# Reading the interface between a minibinder and PaREP6

Our target is PaREP6, from the TACK group, and this sequence may be just one domain of it: MSLEEWELIDEELRELRKRRADWDFIRKLSPELREAIEVYIERGDLRGAQHIADAPLDEFIEVLRRAKVWTG

We begin with this minibinder of 73 residues: SMIIEELLSMAEDLRRRVERGEISKDEAIDEVISLLQQVINIVKEGNVSEEEYEKLEEIAMMLLEIYEYVKNQ

Computed backbone of the complex, before any changes:
Amino acid sequence: MSLEEWELIDEELRELRKRRADWDFIRKLSPELREAIEVYIERGDLRGAQHIADAPLDEFIEVLRRAKVWTG
Amino acid sequence: SMIIEELLSMAEDLRRRVERGEISKDEAIDEVISLLQQVINIVKEGNVSEEEYEKLEEIAMMLLEIYEYVKNQ
């Protein structure tokens, strides 16, 4: 695969996360948690997003699950 | 590497469950997204051998085939 093909797949995954996400739930979160989830949806970067949320990993994963963006 | 072998195993297991009708469309799509994101994260880190990279390509192609199959169900 070329670098361009990997980037195309990455873009498709980002779009899937955006379409499947529960935006009504996300809108009701604190500003910090909302920003963190939006970063996760945009980048797929669990550790970076958790840093923004400033929350224990297990708590952050549960929020991602409720937002319908975590299946890991 | 151990993580790449685990990703291959999980992708193969997902394919079997999809083929047997043992997983819903939504669950299968969620698993494809999760596994494929992990593959991309490893590729973007750039610390893989040529052999590891070829295996990651194989895993990605398998996951994309699963996605196309499930999406059209």

Let's look at the site. The target presents a helix with a hydrophobic stripe of Trp6, Ile9, Leu13 and Leu16, bordered by charged residues such as Asp10, Glu12, Arg17 and Arg20. Nearby loops supply Met1 at one end of the chain and Thr71 near the other. The binder lays its second helix along the stripe, with its third helix alongside.

All the structures and changes in binding we discuss are computed predictions, and none comes from a measurement. Each mutant is made from the best design so far and compared with it.

## The second and third helices

We start with K55R, on the binder's third helix. Binding to the target after this substitution is predicted to be about the same. Neither lysine nor arginine keeps up a contact with the target, and the positive charge is preserved, so the interface probably notices little. We keep Lys55.

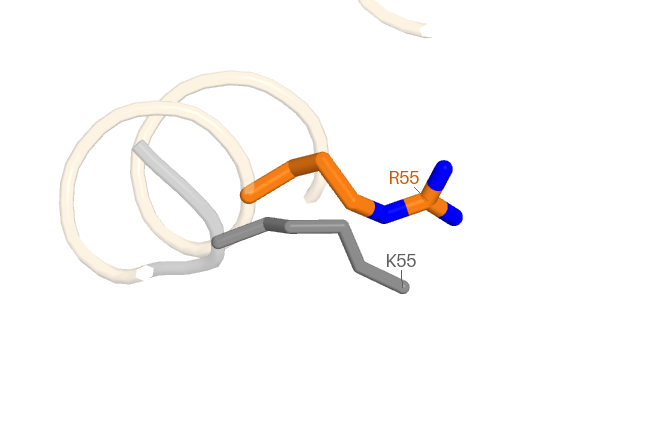
K55R, with the old side chain gray and the new one orange; target residues, blue in close-ups, are too distant to appear here. Each close-up shows one of several predicted models, with close polar atoms joined by dashes; only those that persist from model to model count as bonds in the text.

Now take Q37Y and V39T on the second helix, with L56E on the third. Their predicted effect on binding is strongly detrimental. In the starting binder, Gln37 rests on target Leu13 and hydrogen-bonds to target Arg17, while Val39 lies against target Trp6 and Leu56 just grazes it. The mutant cannot be placed with confidence, so we have no new contacts to read. A bulky ring at 37 or added polarity around the tryptophan could be responsible.

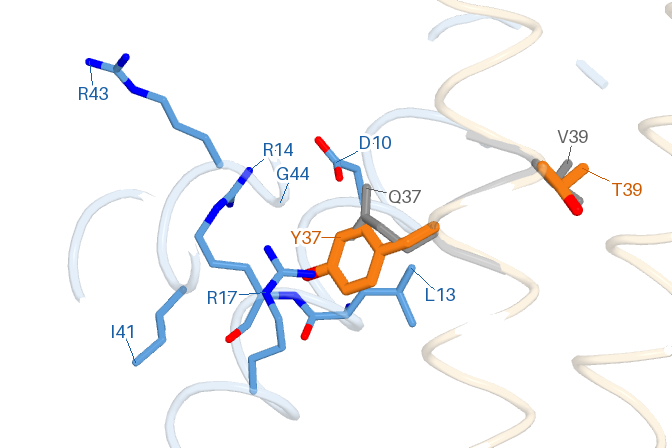
Q37Y and V39T, laid onto the earlier design's pose, near target Asp10, Leu13, Arg17 and Arg43.

For K44L, E57S and A60M together, the computed binding outlook is negative. Leucine cannot make the salt bridge from binder Lys44 to target Asp10, and serine lacks the reach that lets binder Glu57 touch target Met1 and hydrogen-bond to its backbone. Methionine may also crowd target Trp6, where the binder's small Ala60 fits. With no reliable pose for the mutant, these remain possibilities.

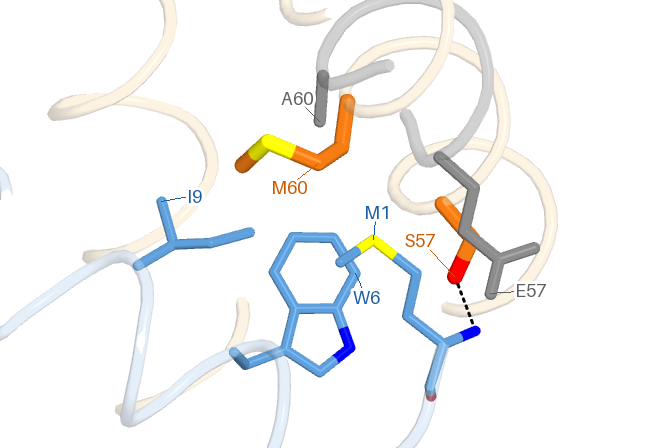
A60M and E57S, with target Met1, Trp6 and Ile9.

After I40M alone, binding to the target is expected to be essentially unchanged. Binder Ile40, on the second helix, sits against target Trp6, Ile9, Asp10 and Leu13. Methionine keeps all of these except Leu13, and neighboring packing rearranges a little. One medium-sized hydrophobic side chain seems able to stand in for another, and the starting design stays in place.

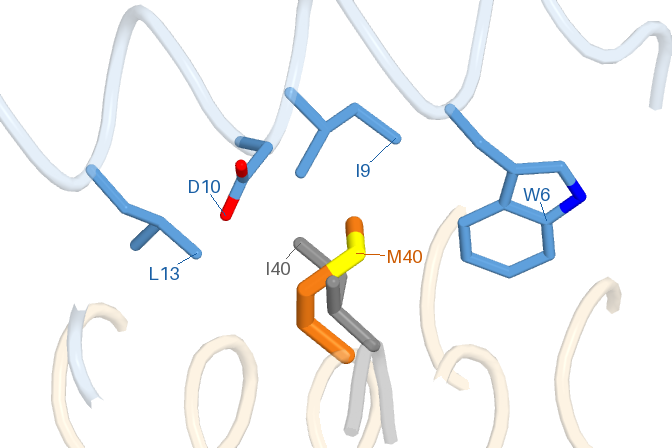
I40M among target Trp6, Ile9, Asp10 and Leu13.

What about I40Y with E57D and A60S? The modelled effect on binding is very unfavorable, and no dependable pose emerges. A rigid tyrosine may be too large for the space that binder Ile40 fills. On the third helix, aspartate shortens the side chain that reaches target Met1, and serine brings a hydroxyl to the contact with target Trp6. We cannot separate their contributions.

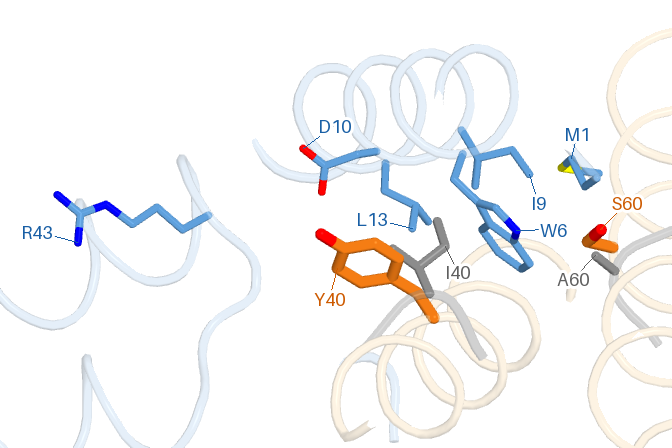
I40Y and A60S, with target Met1, Trp6, Ile9, Asp10 and Leu13.

## Around target Leu13 and the flanks of the site

Next is Q37A, and its predicted binding outlook is strongly positive. The binder gives up glutamine's hydrogen bond to target Arg17, and alanine only brushes target Leu13, Arg17, Tyr40 and Gly44. But look at the neighbors: binder Ile33 now leans on target Arg17, and binder Asn41 hydrogen-bonds to the backbone of target Gly44. Removing a long polar side chain plausibly lets the helix seat more comfortably. This mutant becomes the best design so far.

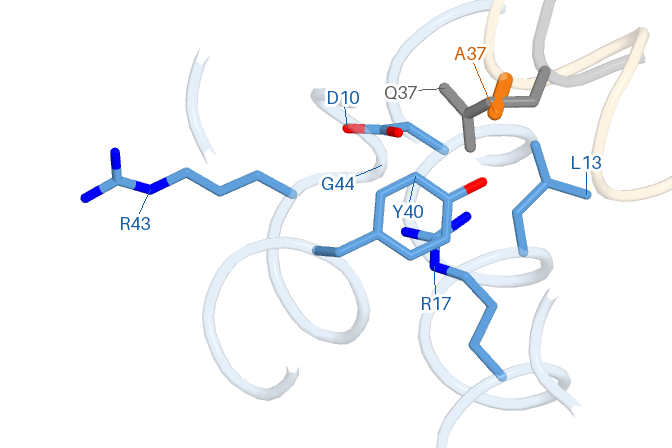
Q37A, facing target Leu13, Arg17, Tyr40 and Gly44.

On that background we add I40M, E45Y and Y67R. Binding to the target is predicted to improve. Binder Met40 reaches target Leu13, which isoleucine no longer does in this background. Binder Glu45 has no lasting partner, whereas Tyr45 touches target Asp45 and hydrogen-bonds to the backbone of target Arg43. On the third helix, position 67 trades packing against target Leu16 for a salt bridge with target Glu12.

The gain comes even though binder Asp26 and Ile29 let go of target Arg20. We cannot credit any one substitution, and all three are carried forward.

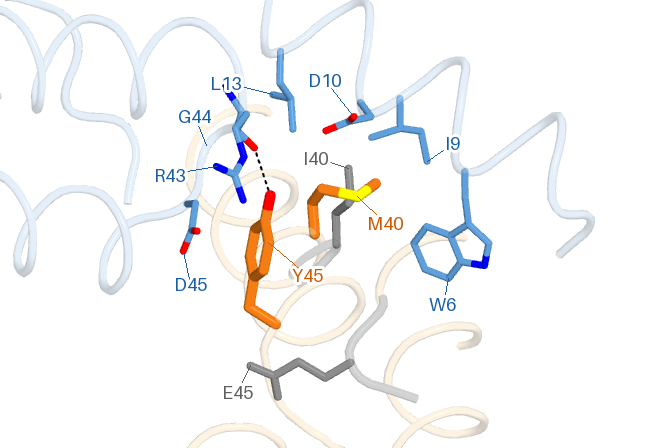
I40M and E45Y, with target Trp6, Leu13, Arg43 and Asp45.

Then come A37V, Y45N and R67N, whose computed effect on binding is favorable. Binder Val37 keeps the contacts that alanine has by now with target Leu13 and Thr71, and extends to target Gly72. Binder Asn45 loses the tyrosine's contacts, and Asn67 exchanges the salt bridge for a place against target Leu16. Meanwhile, binder Asp26 and Ile29 recover target Arg20.

Better filling at 37 or the return to Arg20 may outweigh the lost polar bonds, although this mutant isolates neither. It is now the best design so far.

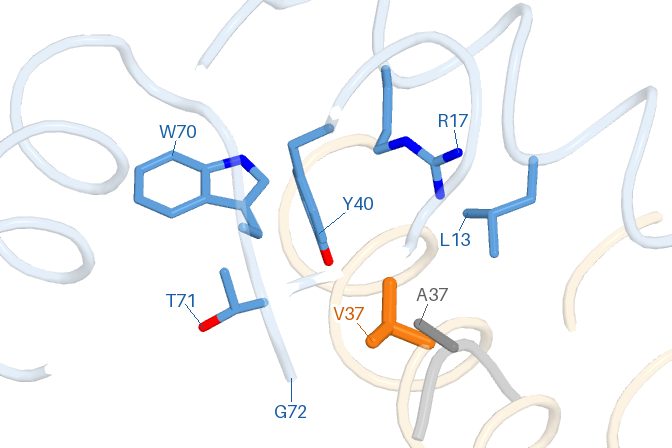
A37V, beside target Leu13, Trp70, Thr71 and Gly72.

## Target Arg20 and the C-terminal loop

For D26S, I29S and V37T, all on the second helix, the modelled binding outlook is strongly negative. Binder Asp26 forms a salt bridge with target Arg20 and Ile29 lies against the same arginine, but neither serine holds on to the target. Threonine, shaped like valine but polar, only skims target Leu13 and Arg17. The pose shifts, and binder Asp30 loses target Trp70. The helix appears to have lost support in several places at once.

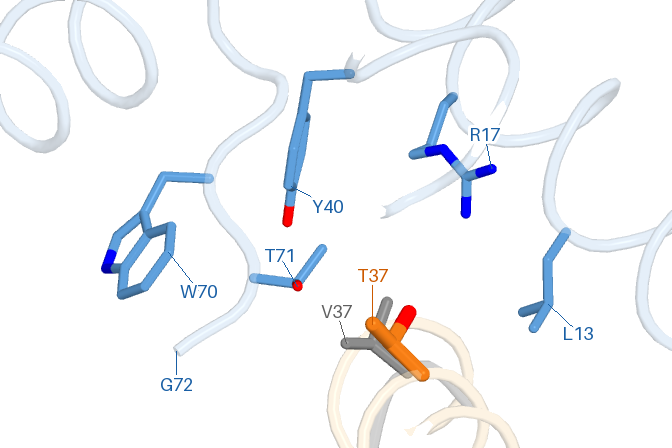
V37T, with target Leu13, Arg17, Thr71 and Gly72.

Consider D30N, K44R and L64I. Binding to the target after these substitutions is predicted to fall sharply. Binder Asp30 pairs with target Arg20 and hydrogen-bonds to target Trp70, and neutral asparagine cannot keep the salt bridge. The other changes preserve chemistry but alter shape, where binder Lys44 meets target Asp10 and binder Leu64 meets target Ile9 and Glu12. The lost charge is a reasonable suspect, but the mutant's placement is too uncertain to tell.

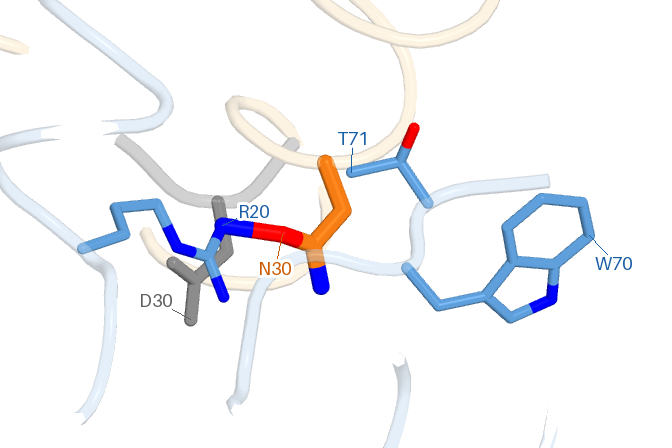
D30N, near target Arg20, Trp70 and Thr71.

With S34R, V39W and N67I, the expected effect on binding is neutral. Binder Arg34 settles against target Trp70 and Gly72, which serine hardly reaches. Position 39 moves its contact from target Trp6 to Met1 and Ile9, and binder Ile67 stays on target Leu16. However, the salt bridge from binder Lys44 disappears, as does packing of binder Leu56 and Glu57 on target Trp6. Gains and losses may cancel, and we carry none of these substitutions forward.

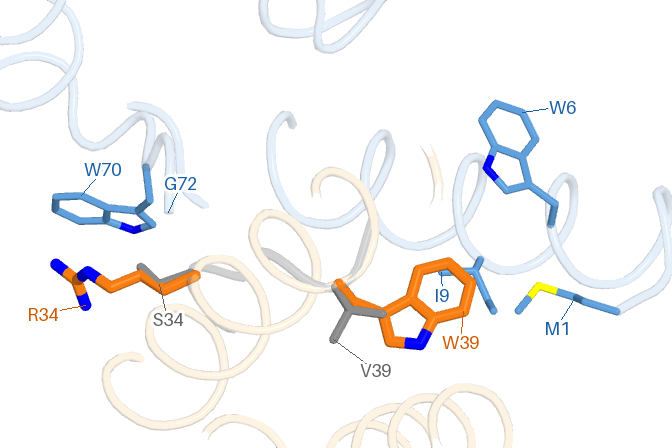
V39W and S34R, with target Met1, Trp6, Ile9, Trp70 and Gly72.

## Along the hydrophobic stripe

Here is a single substitution, I33E. Its computed binding outlook is very poor. Binder Ile33 nestles among target Leu13, Leu16, Arg17, Arg20 and Trp70, and with glutamate there, no convincing pose is found. You might expect the arginines to welcome an acid. More likely, the cost of stripping water from a carboxylate and losing hydrophobic packing exceeds that attraction.

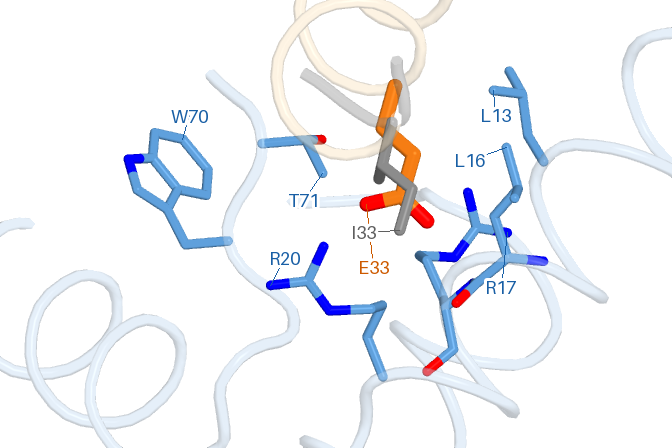
I33E, surrounded by target Leu13, Leu16, Arg17, Arg20 and Trp70.

After I29D, L36A and E57S, predicted binding to the target is greatly reduced. In the best design so far, Ile29 touches target Arg20, Leu36 covers target Leu13, and Glu57 lies against target Met1 and Trp6. Each replacement offers less carbon surface, so packing may thin out all along the site. That is an inference from the old contacts, since the mutant has no trustworthy pose.

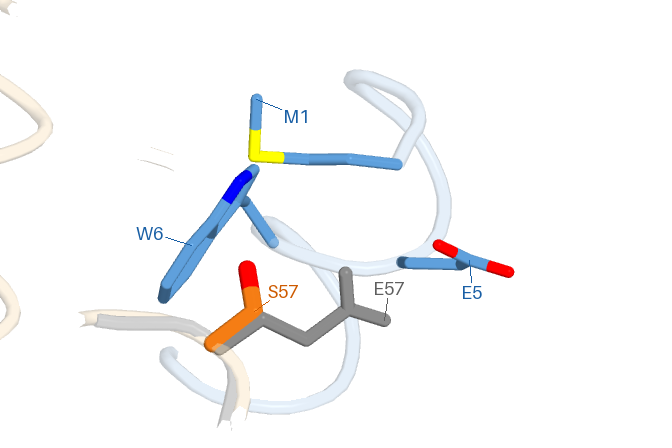
E57S, overlaid on the earlier design's pose, with target Met1, Glu5 and Trp6.

Now V37E on its own. The modelled effect on binding is severely detrimental. Binder Glu37 still touches target Leu13, and even makes a salt bridge with target Arg17 and a hydrogen bond to target Thr71. Yet binder Asp26 loses its salt bridge to target Arg20, and binder Asp30 parts from target Trp70. As with the original glutamine, a long polar side chain here seems to bond locally at the expense of the wider fit.

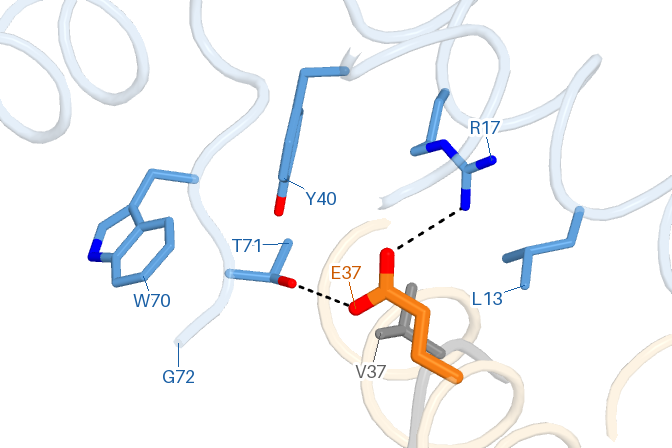
V37E, with target Leu13, Arg17, Trp70 and Thr71.

## Beside target Arg19 and Arg20

For D26E, D30N and K55R, the predicted binding outlook is strongly negative. Binder Glu26 keeps its charge but finds no stable partner, while Asn30 retains the hydrogen bond to target Trp70 without the salt bridge. So neither position pairs with target Arg20 any longer, and binder Ile33 also slips off target Leu13 and Arg20. Since K55R alone is neutral in the starting design and again makes no contact, the changes at 26 and 30 are the likelier cause.

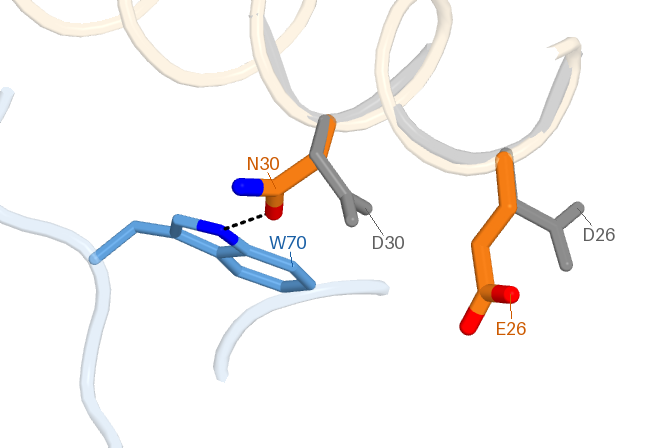
D30N and D26E, with the old binder laid onto the new pose and target Trp70 drawn.

N67Y puts the original tyrosine back on the third helix. Binding to the target is expected to weaken. Both side chains rest on target Leu16, and tyrosine adds a hydrogen bond to target Arg19. Elsewhere, binder Ala60 loses target Ile9 and binder Leu64 loses target Glu12, although a potentially repulsive approach of binder Glu68 to that glutamate also goes. The ring may disturb how the helix sits, but the contacts do not settle it. We keep Asn67.

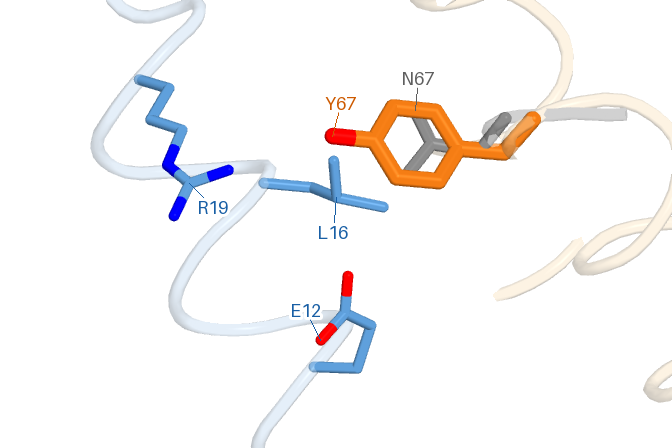
N67Y, with target Glu12, Leu16 and Arg19.

## The whole interface

The best design overall is the mutant that introduces A37V, Y45N and R67N. Relative to the start it carries Q37V, I40M, E45N and Y67N, and it is predicted to bind far better.

Here is its sequence: SMIIEELLSMAEDLRRRVERGEISKDEAIDEVISLLVQVMNIVKNGNVSEEEYEKLEEIAMMLLEINEYVKNQ

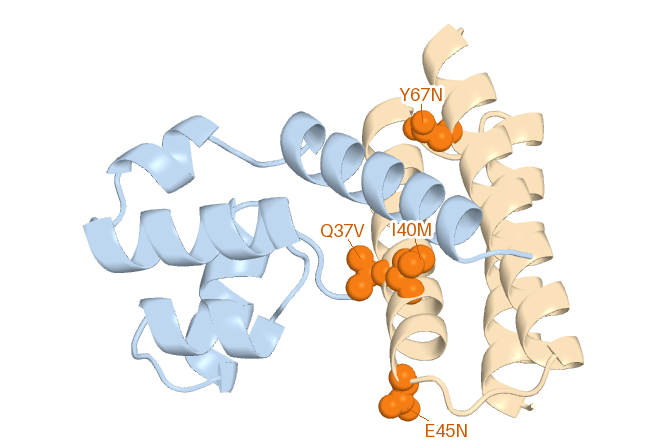
The whole final complex, with the target pale blue, the binder pale orange and the side chains that differ from the start as orange spheres.

So what does PaREP6 want from a binder? The predictions favor a hydrophobic face on the second helix, with Ile33 and Leu36 over target Leu13 and a compact nonpolar residue, alanine or valine, at 37. Around target Trp6 and Ile9, they accept methionine or isoleucine at binder position 40, supported by Val39, Val43, Leu56, Glu57, a small Ala60 and Leu64.

At the edges, they favor binder aspartates at 26 and 30, with Ile29 beside them, to hold target Arg20, though that evidence comes from combined substitutions. Binder Lys44 pairs with target Asp10, but one mutant loses that bridge at no net predicted cost. Position 45 need not touch the target, and at 67 asparagine is preferred to tyrosine.

The predictions argue most directly against glutamate at 33 and a long polar side chain at 37. They also disfavor combinations that put tyrosine at 37 or 40, trim the packing residues, or remove the charge at 30. Above all, they favor a helix that fits along its whole length, even when that means giving up an attractive hydrogen bond or salt bridge.